# Side-chain changes in a nanobody against prephenate dehydrogenase

Target, prephenate dehydrogenase from Alteromonadaceae (possibly a single domain): MLNILENIRQNLALAYEKAQECDQILDQLQQNGQGKFSAIFTDGFVTQATRFKPYVEEIAQDFYPYTQLSEAQQQQIEPQVLAAIVVKLEKVFSTQAKFQQSVSEAE

Starting nanobody, numbered sequentially along the chain: QVQLVESGGGLVQAGGSLRLSCAASGIGDNLEFMGWYRQAPGKERELVAGIYWRLGIPYYADSVKGRFTISRDNAKNTVYLQMNSLKPEDTAVYYCAAIDPDNLESLYWGQGTQVTVSS

Co-folded model of the target and the binder:
Amino acid sequence: MLNILENIRQNLALAYEKAQECDQILDQLQQNGQGKFSAIFTDGFVTQATRFKPYVEEIAQDFYPYTQLSEAQQQQIEPQVLAAIVVKLEKVFSTQAKFQQSVSEAE
Amino acid sequence: QVQLVESGGGLVQAGGSLRLSCAASGIGDNLEFMGWYRQAPGKERELVAGIYWRLGIPYYADSVKGRFTISRDNAKNTVYLQMNSLKPEDTAVYYCAAIDPDNLESLYWGQGTQVTVSS
Repeated sequence: MLNILENIRQNLALAYEKAQECDQILDQLQQNGQGKFSAIFTDGFVTQATRFKPYVEEIAQDFYPYTQLSEAQQQQIEPQVLAAIVVKLEKVFSTQAKFQQSVSEAE
Repeated sequence: QVQLVESGGGLVQAGGSLRLSCAASGIGDNLEFMGWYRQAPGKERELVAGIYWRLGIPYYADSVKGRFTISRDNAKNTVYLQMNSLKPEDTAVYYCAAIDPDNLESLYWGQGTQVTVSS
């Protein structure tokens, strides 16, 4: 049975990888003078950034304290805490996928 | 507006089985978690099993692993708890709970269903 904490860890690693890919494309678009950049997310994050990596870092900071708990303490994590982290991950993945699709169609 | 409707509780002898169900209405496709808590007499309410809805990942408390199985019908916003090899210490009121991603600070609760396991 897959542990929810291990699943979150794996998805954070994937989100970092995709953030690097998306941010390289955003860097290239900005170098080419294409458009004006604004915050990627207007809601749901404390971070305000024109790149994906800072948002993934916010999620990692939210998650890190729970990785430091003993296994007995991890059993006591309220589902609302983990659900909040999962919601942020899902927002990042959805937006990364839409961005990569829109770039692919424009090329 | 959100309602959780539980069913399936009852009296059963030790070693027996019960299947609980809980259907959520008024929450639409906005589920993040559904699961079961229980509260035995003189004890605090504890999380027993649940599903992180969008990931489809189940959780089980150590005390029920291998005996209880949680499952869902995604289209009906319904969760089921198959409870096998029941023990007297499983006697409790079982409460369905759900999390709406638009209100992550609180759980929605059902009314509870009694499970009694006789020795």

All structures here are computer models, and every effect on binding is predicted from them rather than measured.

## 1. Phe33Leu

Phe33Leu leaves predicted affinity essentially unchanged. Both side chains at this CDR1 position rest against target Pro79, so an aliphatic group appears able to stand in for the ring. Binder Tyr52 gains a hydrogen bond to the Pro79 backbone while binder Asp62 loses one to target Gln75, and such shifts may cancel. The starting sequence remains the working design.

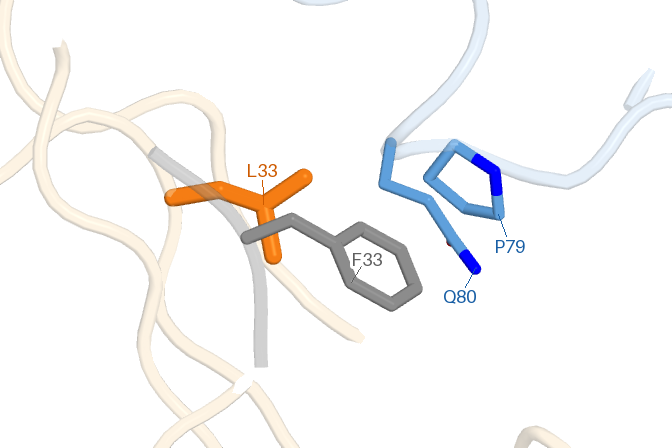
Phe33Leu beside target Pro79 and Gln80, with the old side chain gray, the new one orange and target residues blue. Throughout, dashed lines are the polar contacts of just the one model drawn; a bond that most other predictions lack is treated as absent in the text.

## 2. Arg54Tyr/Tyr59Phe/Leu104Asp

Arg54Tyr/Tyr59Phe/Leu104Asp gives a poorer predicted binder. In the working design, CDR2 residues Arg54 and Tyr59 make a salt bridge to target Glu90 and hydrogen bonds to target Gln75, respectively, while Leu104 in CDR3 covers target Ala83, Ala84 and Val87. The changes remove a positive charge and a hydroxyl and offer a carboxylate to a nonpolar patch. Any of these could be costly, but the variant cannot be placed reliably and is set aside.

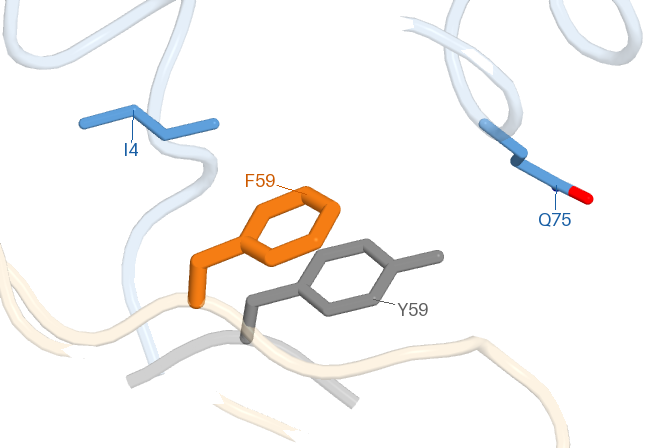
Tyr59Phe with target Ile4 and Gln75.

## 3. Glu32Phe/Tyr52Val/Tyr59Thr

Predicted affinity decreases sharply with Glu32Phe/Tyr52Val/Tyr59Thr. Phenylalanine removes a CDR1 negative charge that lies close to target Glu90, but the shorter CDR2 residues may leave gaps. Valine is unlikely to span target Ile4, Pro79 and Leu82 as Tyr52 does, and threonine may fall short of target Gln75. With no dependable model of the complex, these effects cannot be separated. The working design stands.

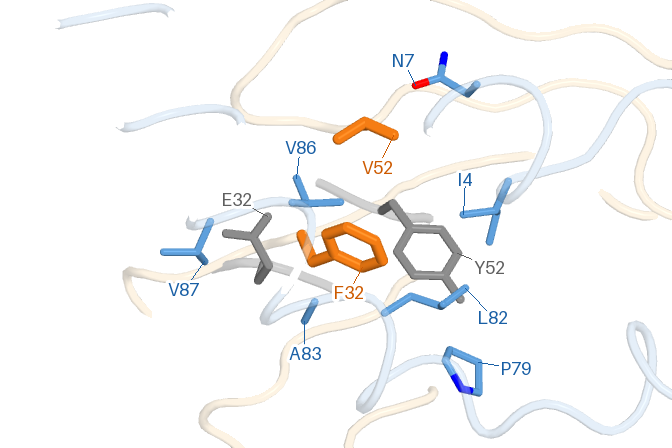
Glu32Phe and Tyr52Val with target Ile4, Pro79, Leu82, Ala83 and Val87.

## 4. Tyr52His/Tyr59Phe/Leu107Ser

The Tyr52His/Tyr59Phe/Leu107Ser design is a much poorer predicted binder and is discarded. Histidine offers a smaller, more polar ring to the hydrophobic surface beneath binder Tyr52. Phenylalanine lacks the hydroxyl for bonding to target Gln75, and serine shortens the CDR3 side chain that meets target Gln80. The binding mode is uncertain, so these remain possible causes only.

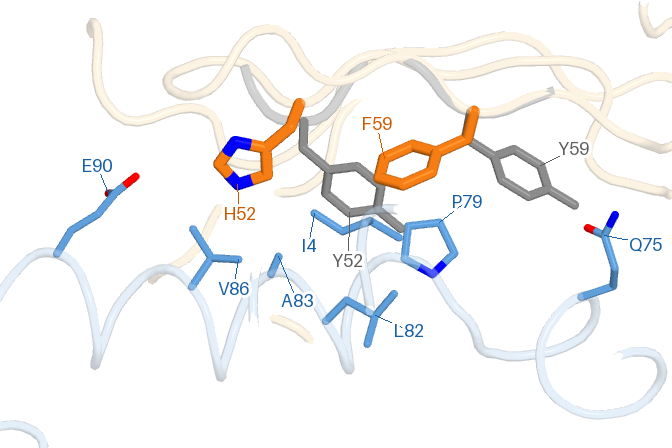
Tyr52His and Tyr59Phe, overlaid on the earlier design's pose, with target Ile4, Gln75, Pro79 and Leu82.

## 5. Arg54Asn

With Arg54Asn, predicted affinity increases substantially. The salt bridge to target Glu90 gives way to a hydrogen bond from the neutral amide, and binder Tyr52 gains a hydrogen bond to the backbone of target Pro79. In this setting the shorter side chain may let CDR2 seat more closely, although the contacts do not fully explain so large a gain. This becomes the working design.

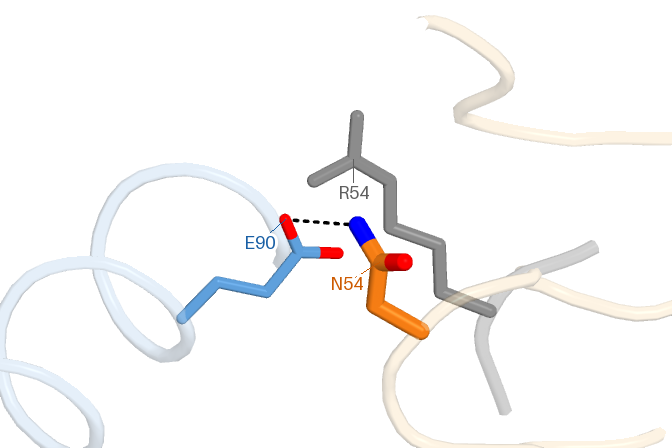
Arg54Asn with target Glu90.

## 6. Glu32Thr

Glu32Thr makes the nanobody a poorer predicted binder. Binder Glu32 lies against target Val87, despite the like charge of target Glu90 nearby. Threonine removes that charge but only grazes target Ala83 and Val87, and binder Leu55 and Leu104 lose contact with target Val86 and Val87, respectively. The lost packing seems to outweigh any electrostatic relief, and Glu32 is retained.

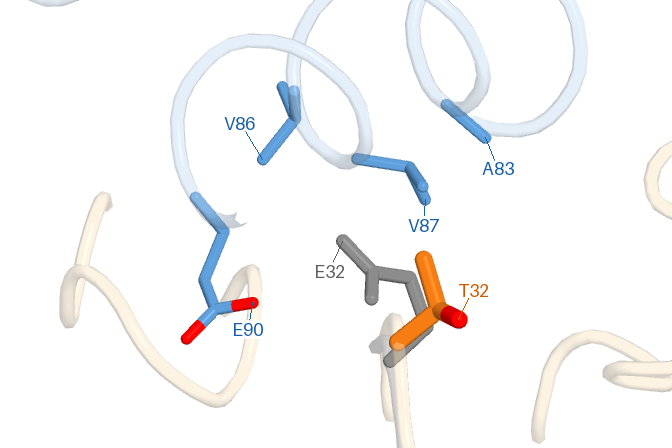
Glu32Thr with target Ala83, Val86, Val87 and Glu90.

## 7. Leu55Tyr

Predicted affinity decreases with Leu55Tyr. The CDR2 leucine sits against target Val86, Glu90 and Phe93, whereas tyrosine keeps Val86 but turns toward target Ile4 and Asn7. Binder Tyr52 also loses its backbone hydrogen bond and its contacts with target Ala83 and Val86. The larger ring probably disturbs the loop's fit by more than its new contacts repay, so leucine stays.

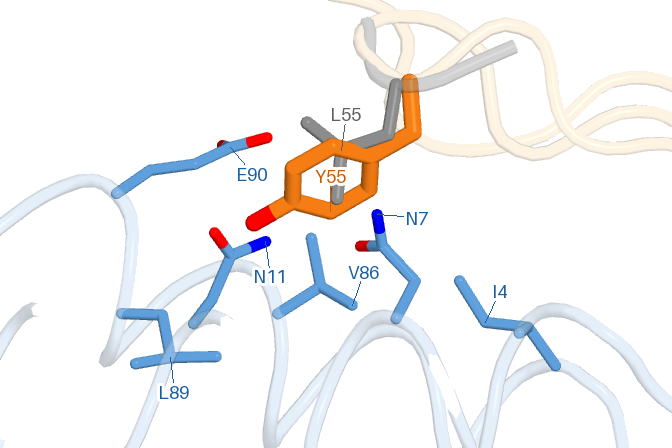
Leu55Tyr, with the old binder overlaid on the new pose, near target Ile4, Asn7, Val86 and Glu90.

## 8. Glu32Ser/Tyr59Asp/Leu107Phe

A large decrease in predicted affinity follows Glu32Ser/Tyr59Asp/Leu107Phe. Serine, like threonine, makes only marginal contact with target Ala83 and Val87. Binder Tyr59 now lies against target Met1 and Ile4, and aspartate keeps only Ile4, placing a charge beside a hydrophobic group. Phe107 adds contact with target Pro79, but the hydrogen bonds from binder Tyr52 and Asn54 disappear. The loss may be shared among the changes, and none is kept.

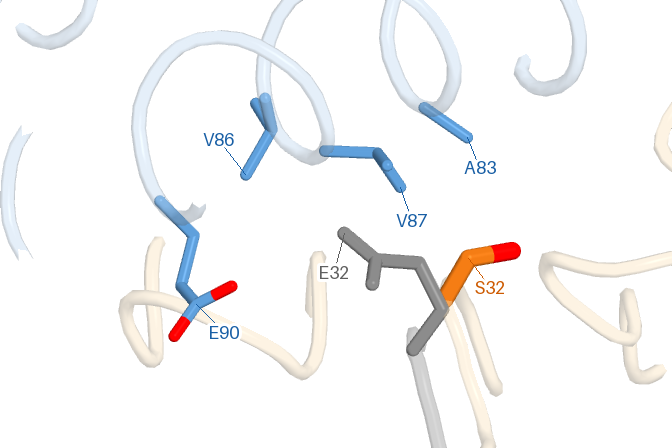
Glu32Ser with target Ala83, Val86, Val87 and Glu90.

## 9. Pro58Ile/Leu104Pro/Leu107Ile

Pro58Ile/Leu104Pro/Leu107Ile yields a poorer predicted binder. Binder position 58 remains peripheral, Pro104 adds target Ala83 to the Ala84 and Val87 contacts, and Ile107 still meets target Gln80. Framework Tyr37 even gains a hydrogen bond to target Glu78. However, binder Tyr52 parts from target Val86 and binder Leu55 from target Phe93. Moving prolines may reshape the loops at the expense of CDR2 packing. The working design is unchanged.

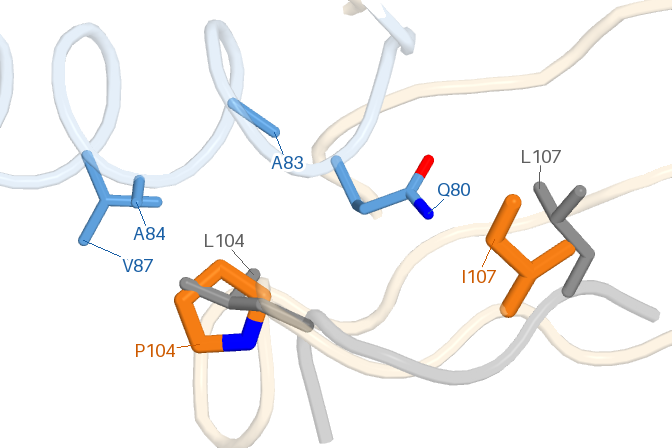
Leu104Pro and Leu107Ile with target Gln80, Ala83, Ala84 and Val87.

## 10. Glu32Gln/Phe33Asn/Leu104Glu

Predicted affinity decreases greatly for Glu32Gln/Phe33Asn/Leu104Glu. The nanobody adopts a different pose, in which Gln32 and Asn33 merely brush target Arg9, Tyr64 and Thr67, and Glu104 has no stable partner. Binder Phe33 and Leu104 had covered target Pro79, Ala84 and Val87, and making both polar plausibly removes much of the hydrophobic attraction to that site. The changes are dropped.

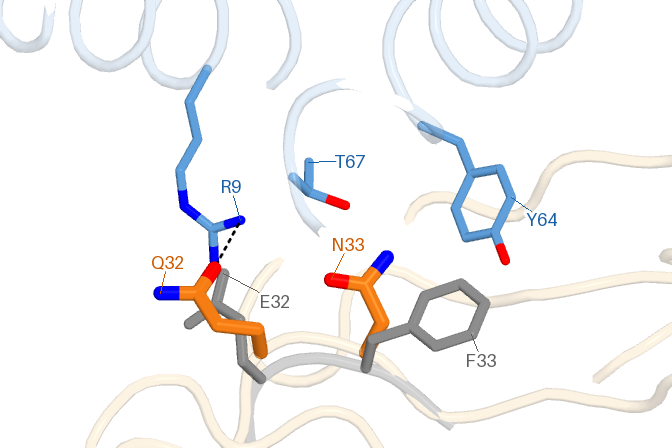
Glu32Gln and Phe33Asn, with the old binder overlaid on the new pose, near target Arg9, Tyr64 and Thr67.

## 11. Ile57Val

The Ile57Val design is a poorer predicted binder. Valine still contacts target Ile4 and Asn7, but binder Tyr52 loses its backbone hydrogen bond and its contact with target Val86, and binder Leu55 leaves target Glu90. The extra carbon of isoleucine may help position the rest of CDR2, and Ile57 is kept.

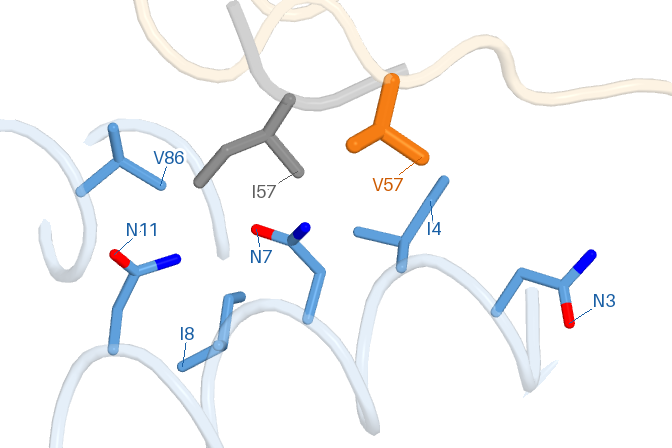
Ile57Val with target Ile4, Asn7, Ile8 and Val86.

## 12. Pro101Tyr

Pro101Tyr increases predicted affinity. The CDR3 proline has no consistent contact with the target, whereas tyrosine reaches target Val87. Binder Tyr37 also gains a hydrogen bond to target Glu78, while binder Leu104 loses contact with target Ala84. Covering the valine with an aromatic ring is a likely source of the gain, and Tyr101 joins Asn54 in the working design.

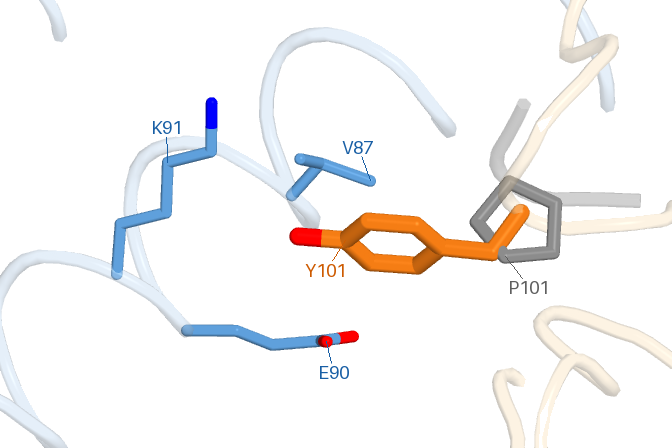
Pro101Tyr with target Val87, Glu90 and Lys91.

## 13. Glu32His/Phe33Trp/Asn54Arg

Glu32His/Phe33Trp/Asn54Arg produces a better predicted binder. Where binder Glu32 placed a like charge near target Glu90, histidine forms a hydrogen bond to it. The ring also bonds to the backbone of target Ala83 and lies against Ala83, Val86 and Val87. Trp33 keeps the contact with target Pro79, and binder Tyr101 gains a hydrogen bond to Glu90. The restored Arg54 touches Glu90 without its original salt bridge, so the earlier advantage of asparagine may depend on its neighbors. His32 shows the clearest new interactions, but its contribution is not isolated. All three changes enter the working design.

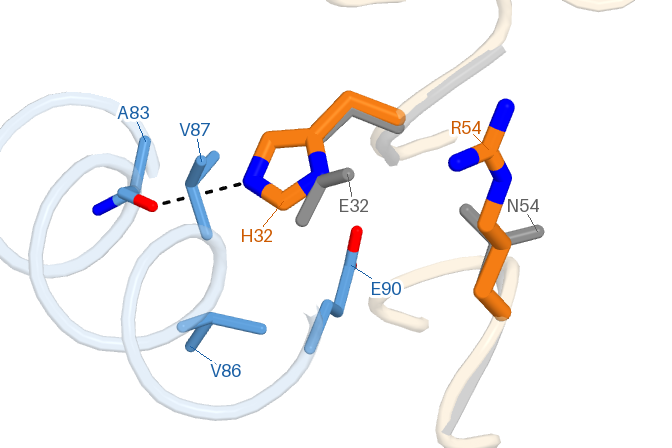
Glu32His and Asn54Arg with target Ala83, Val86, Val87 and Glu90.

## 14. Ile57Leu/Tyr101Trp/Leu107Ala

Ile57Leu/Tyr101Trp/Leu107Ala causes a steep decrease in predicted affinity. Leucine alters the branching of a side chain fitted against target Ile4, Asn7 and Ile8. Tryptophan lacks the hydroxyl with which binder Tyr101 bonds to target Glu90, and alanine may be too short for target Gln80. No reliable pose emerges to distinguish these explanations, and the working design stands.

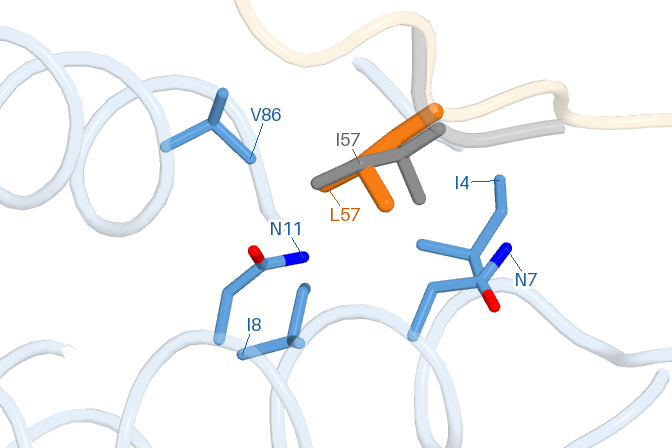
Ile57Leu with target Ile4, Asn7, Ile8 and Val86.

## 15. Tyr101Gln

With Tyr101Gln, the nanobody is a poorer predicted binder. Glutamine can donate hydrogen bonds, yet it makes none to target Glu90 and only skims target Val87. Together with the proline comparison, this suggests that the position benefits from a ring that covers the valine and holds a donor near the glutamate. Tyr101 is retained.

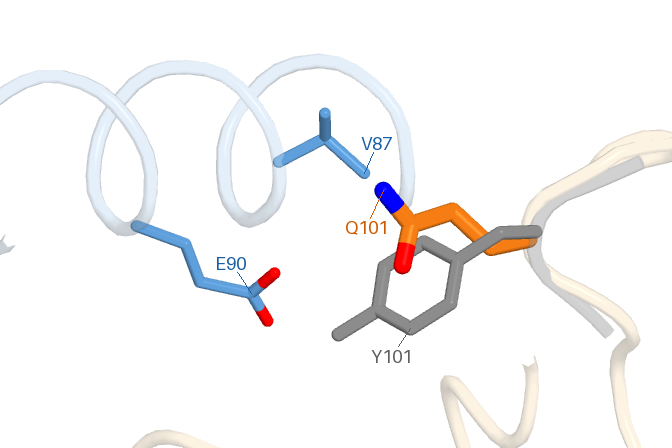
Tyr101Gln with target Val87 and Glu90.

## 16. Tyr52Leu

Predicted affinity decreases sharply on introducing Tyr52Leu. Binder Tyr52 contacts target Ile4, Pro79, Leu82, Ala83 and Val86 and hydrogen-bonds to the Pro79 backbone. Leucine is hydrophobic but has neither the ring's breadth nor its hydroxyl, and the variant has no well-defined pose. Since this change is made alone, it points directly to the tyrosine as an anchor. Tyr52 stays.

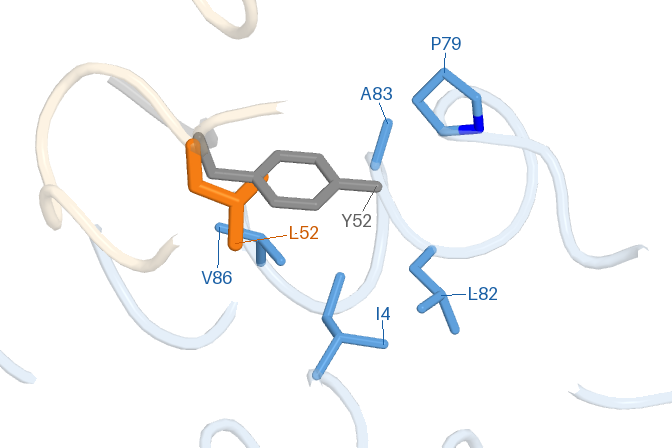
Tyr52Leu, overlaid on the earlier design's pose, with target Ile4, Pro79, Leu82, Ala83 and Val86.

## 17. Tyr52Asp/Pro58Asn/Leu107Thr

Tyr52Asp/Pro58Asn/Leu107Thr is a far poorer predicted binder and is not adopted. Aspartate would bring a charge into the nonpolar site that binder Tyr52 fills. Asparagine replaces a rigid residue with little target contact, and threonine shortens the side chain beside target Gln80. The complex cannot be modeled with confidence. Given the leucine result, losing Tyr52 could suffice, although the other changes may contribute.

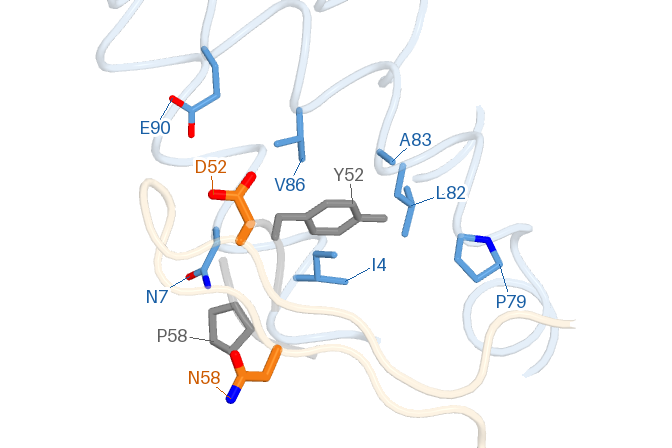
Tyr52Asp and Pro58Asn with target Ile4, Asn7, Pro79, Leu82 and Val86.

## Final design and target preferences

Design 13 is the best overall, with a confidently modeled interface and much higher predicted affinity than the starting nanobody. Its net changes are Glu32His/Phe33Trp/Pro101Tyr.

Final sequence: QVQLVESGGGLVQAGGSLRLSCAASGIGDNLHWMGWYRQAPGKERELVAGIYWRLGIPYYADSVKGRFTISRDNAKNTVYLQMNSLKPEDTAVYYCAAIDYDNLESLYWGQGTQVTVSS

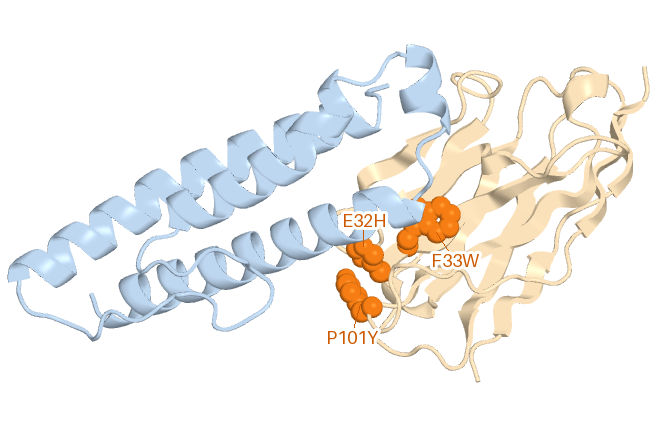
The final complex, with the target pale blue, the binder pale orange and side chains that differ from the start shown as orange spheres.

The predictions favor close coverage of the target's helical surface from Pro79 to Phe93, together with Ile4 on a second helix. Binder Tyr52 is central, combining broad packing with a hydrogen bond to the target backbone. Binder Leu55 and Ile57 appear to support it, since enlarging the former or trimming the latter disturbs its contacts. Nonpolar side chains at binder positions 33 and 104 cover target Pro79 and the Ala83, Ala84 and Val87 patch, with some latitude in size at 33.

Around target Val87 and Glu90, the predictions favor rings that both pack and donate hydrogen bonds, as binder Tyr101 and His32 do. Binder position 54 accepts asparagine or arginine depending on context, and a salt bridge there appears unnecessary. Binder Tyr59 and Leu107 are worth keeping, though neither is changed on its own. The models argue against replacing Tyr52, using small polar residues at binder position 32, and presenting charged or polar groups to the target's hydrophobic patches.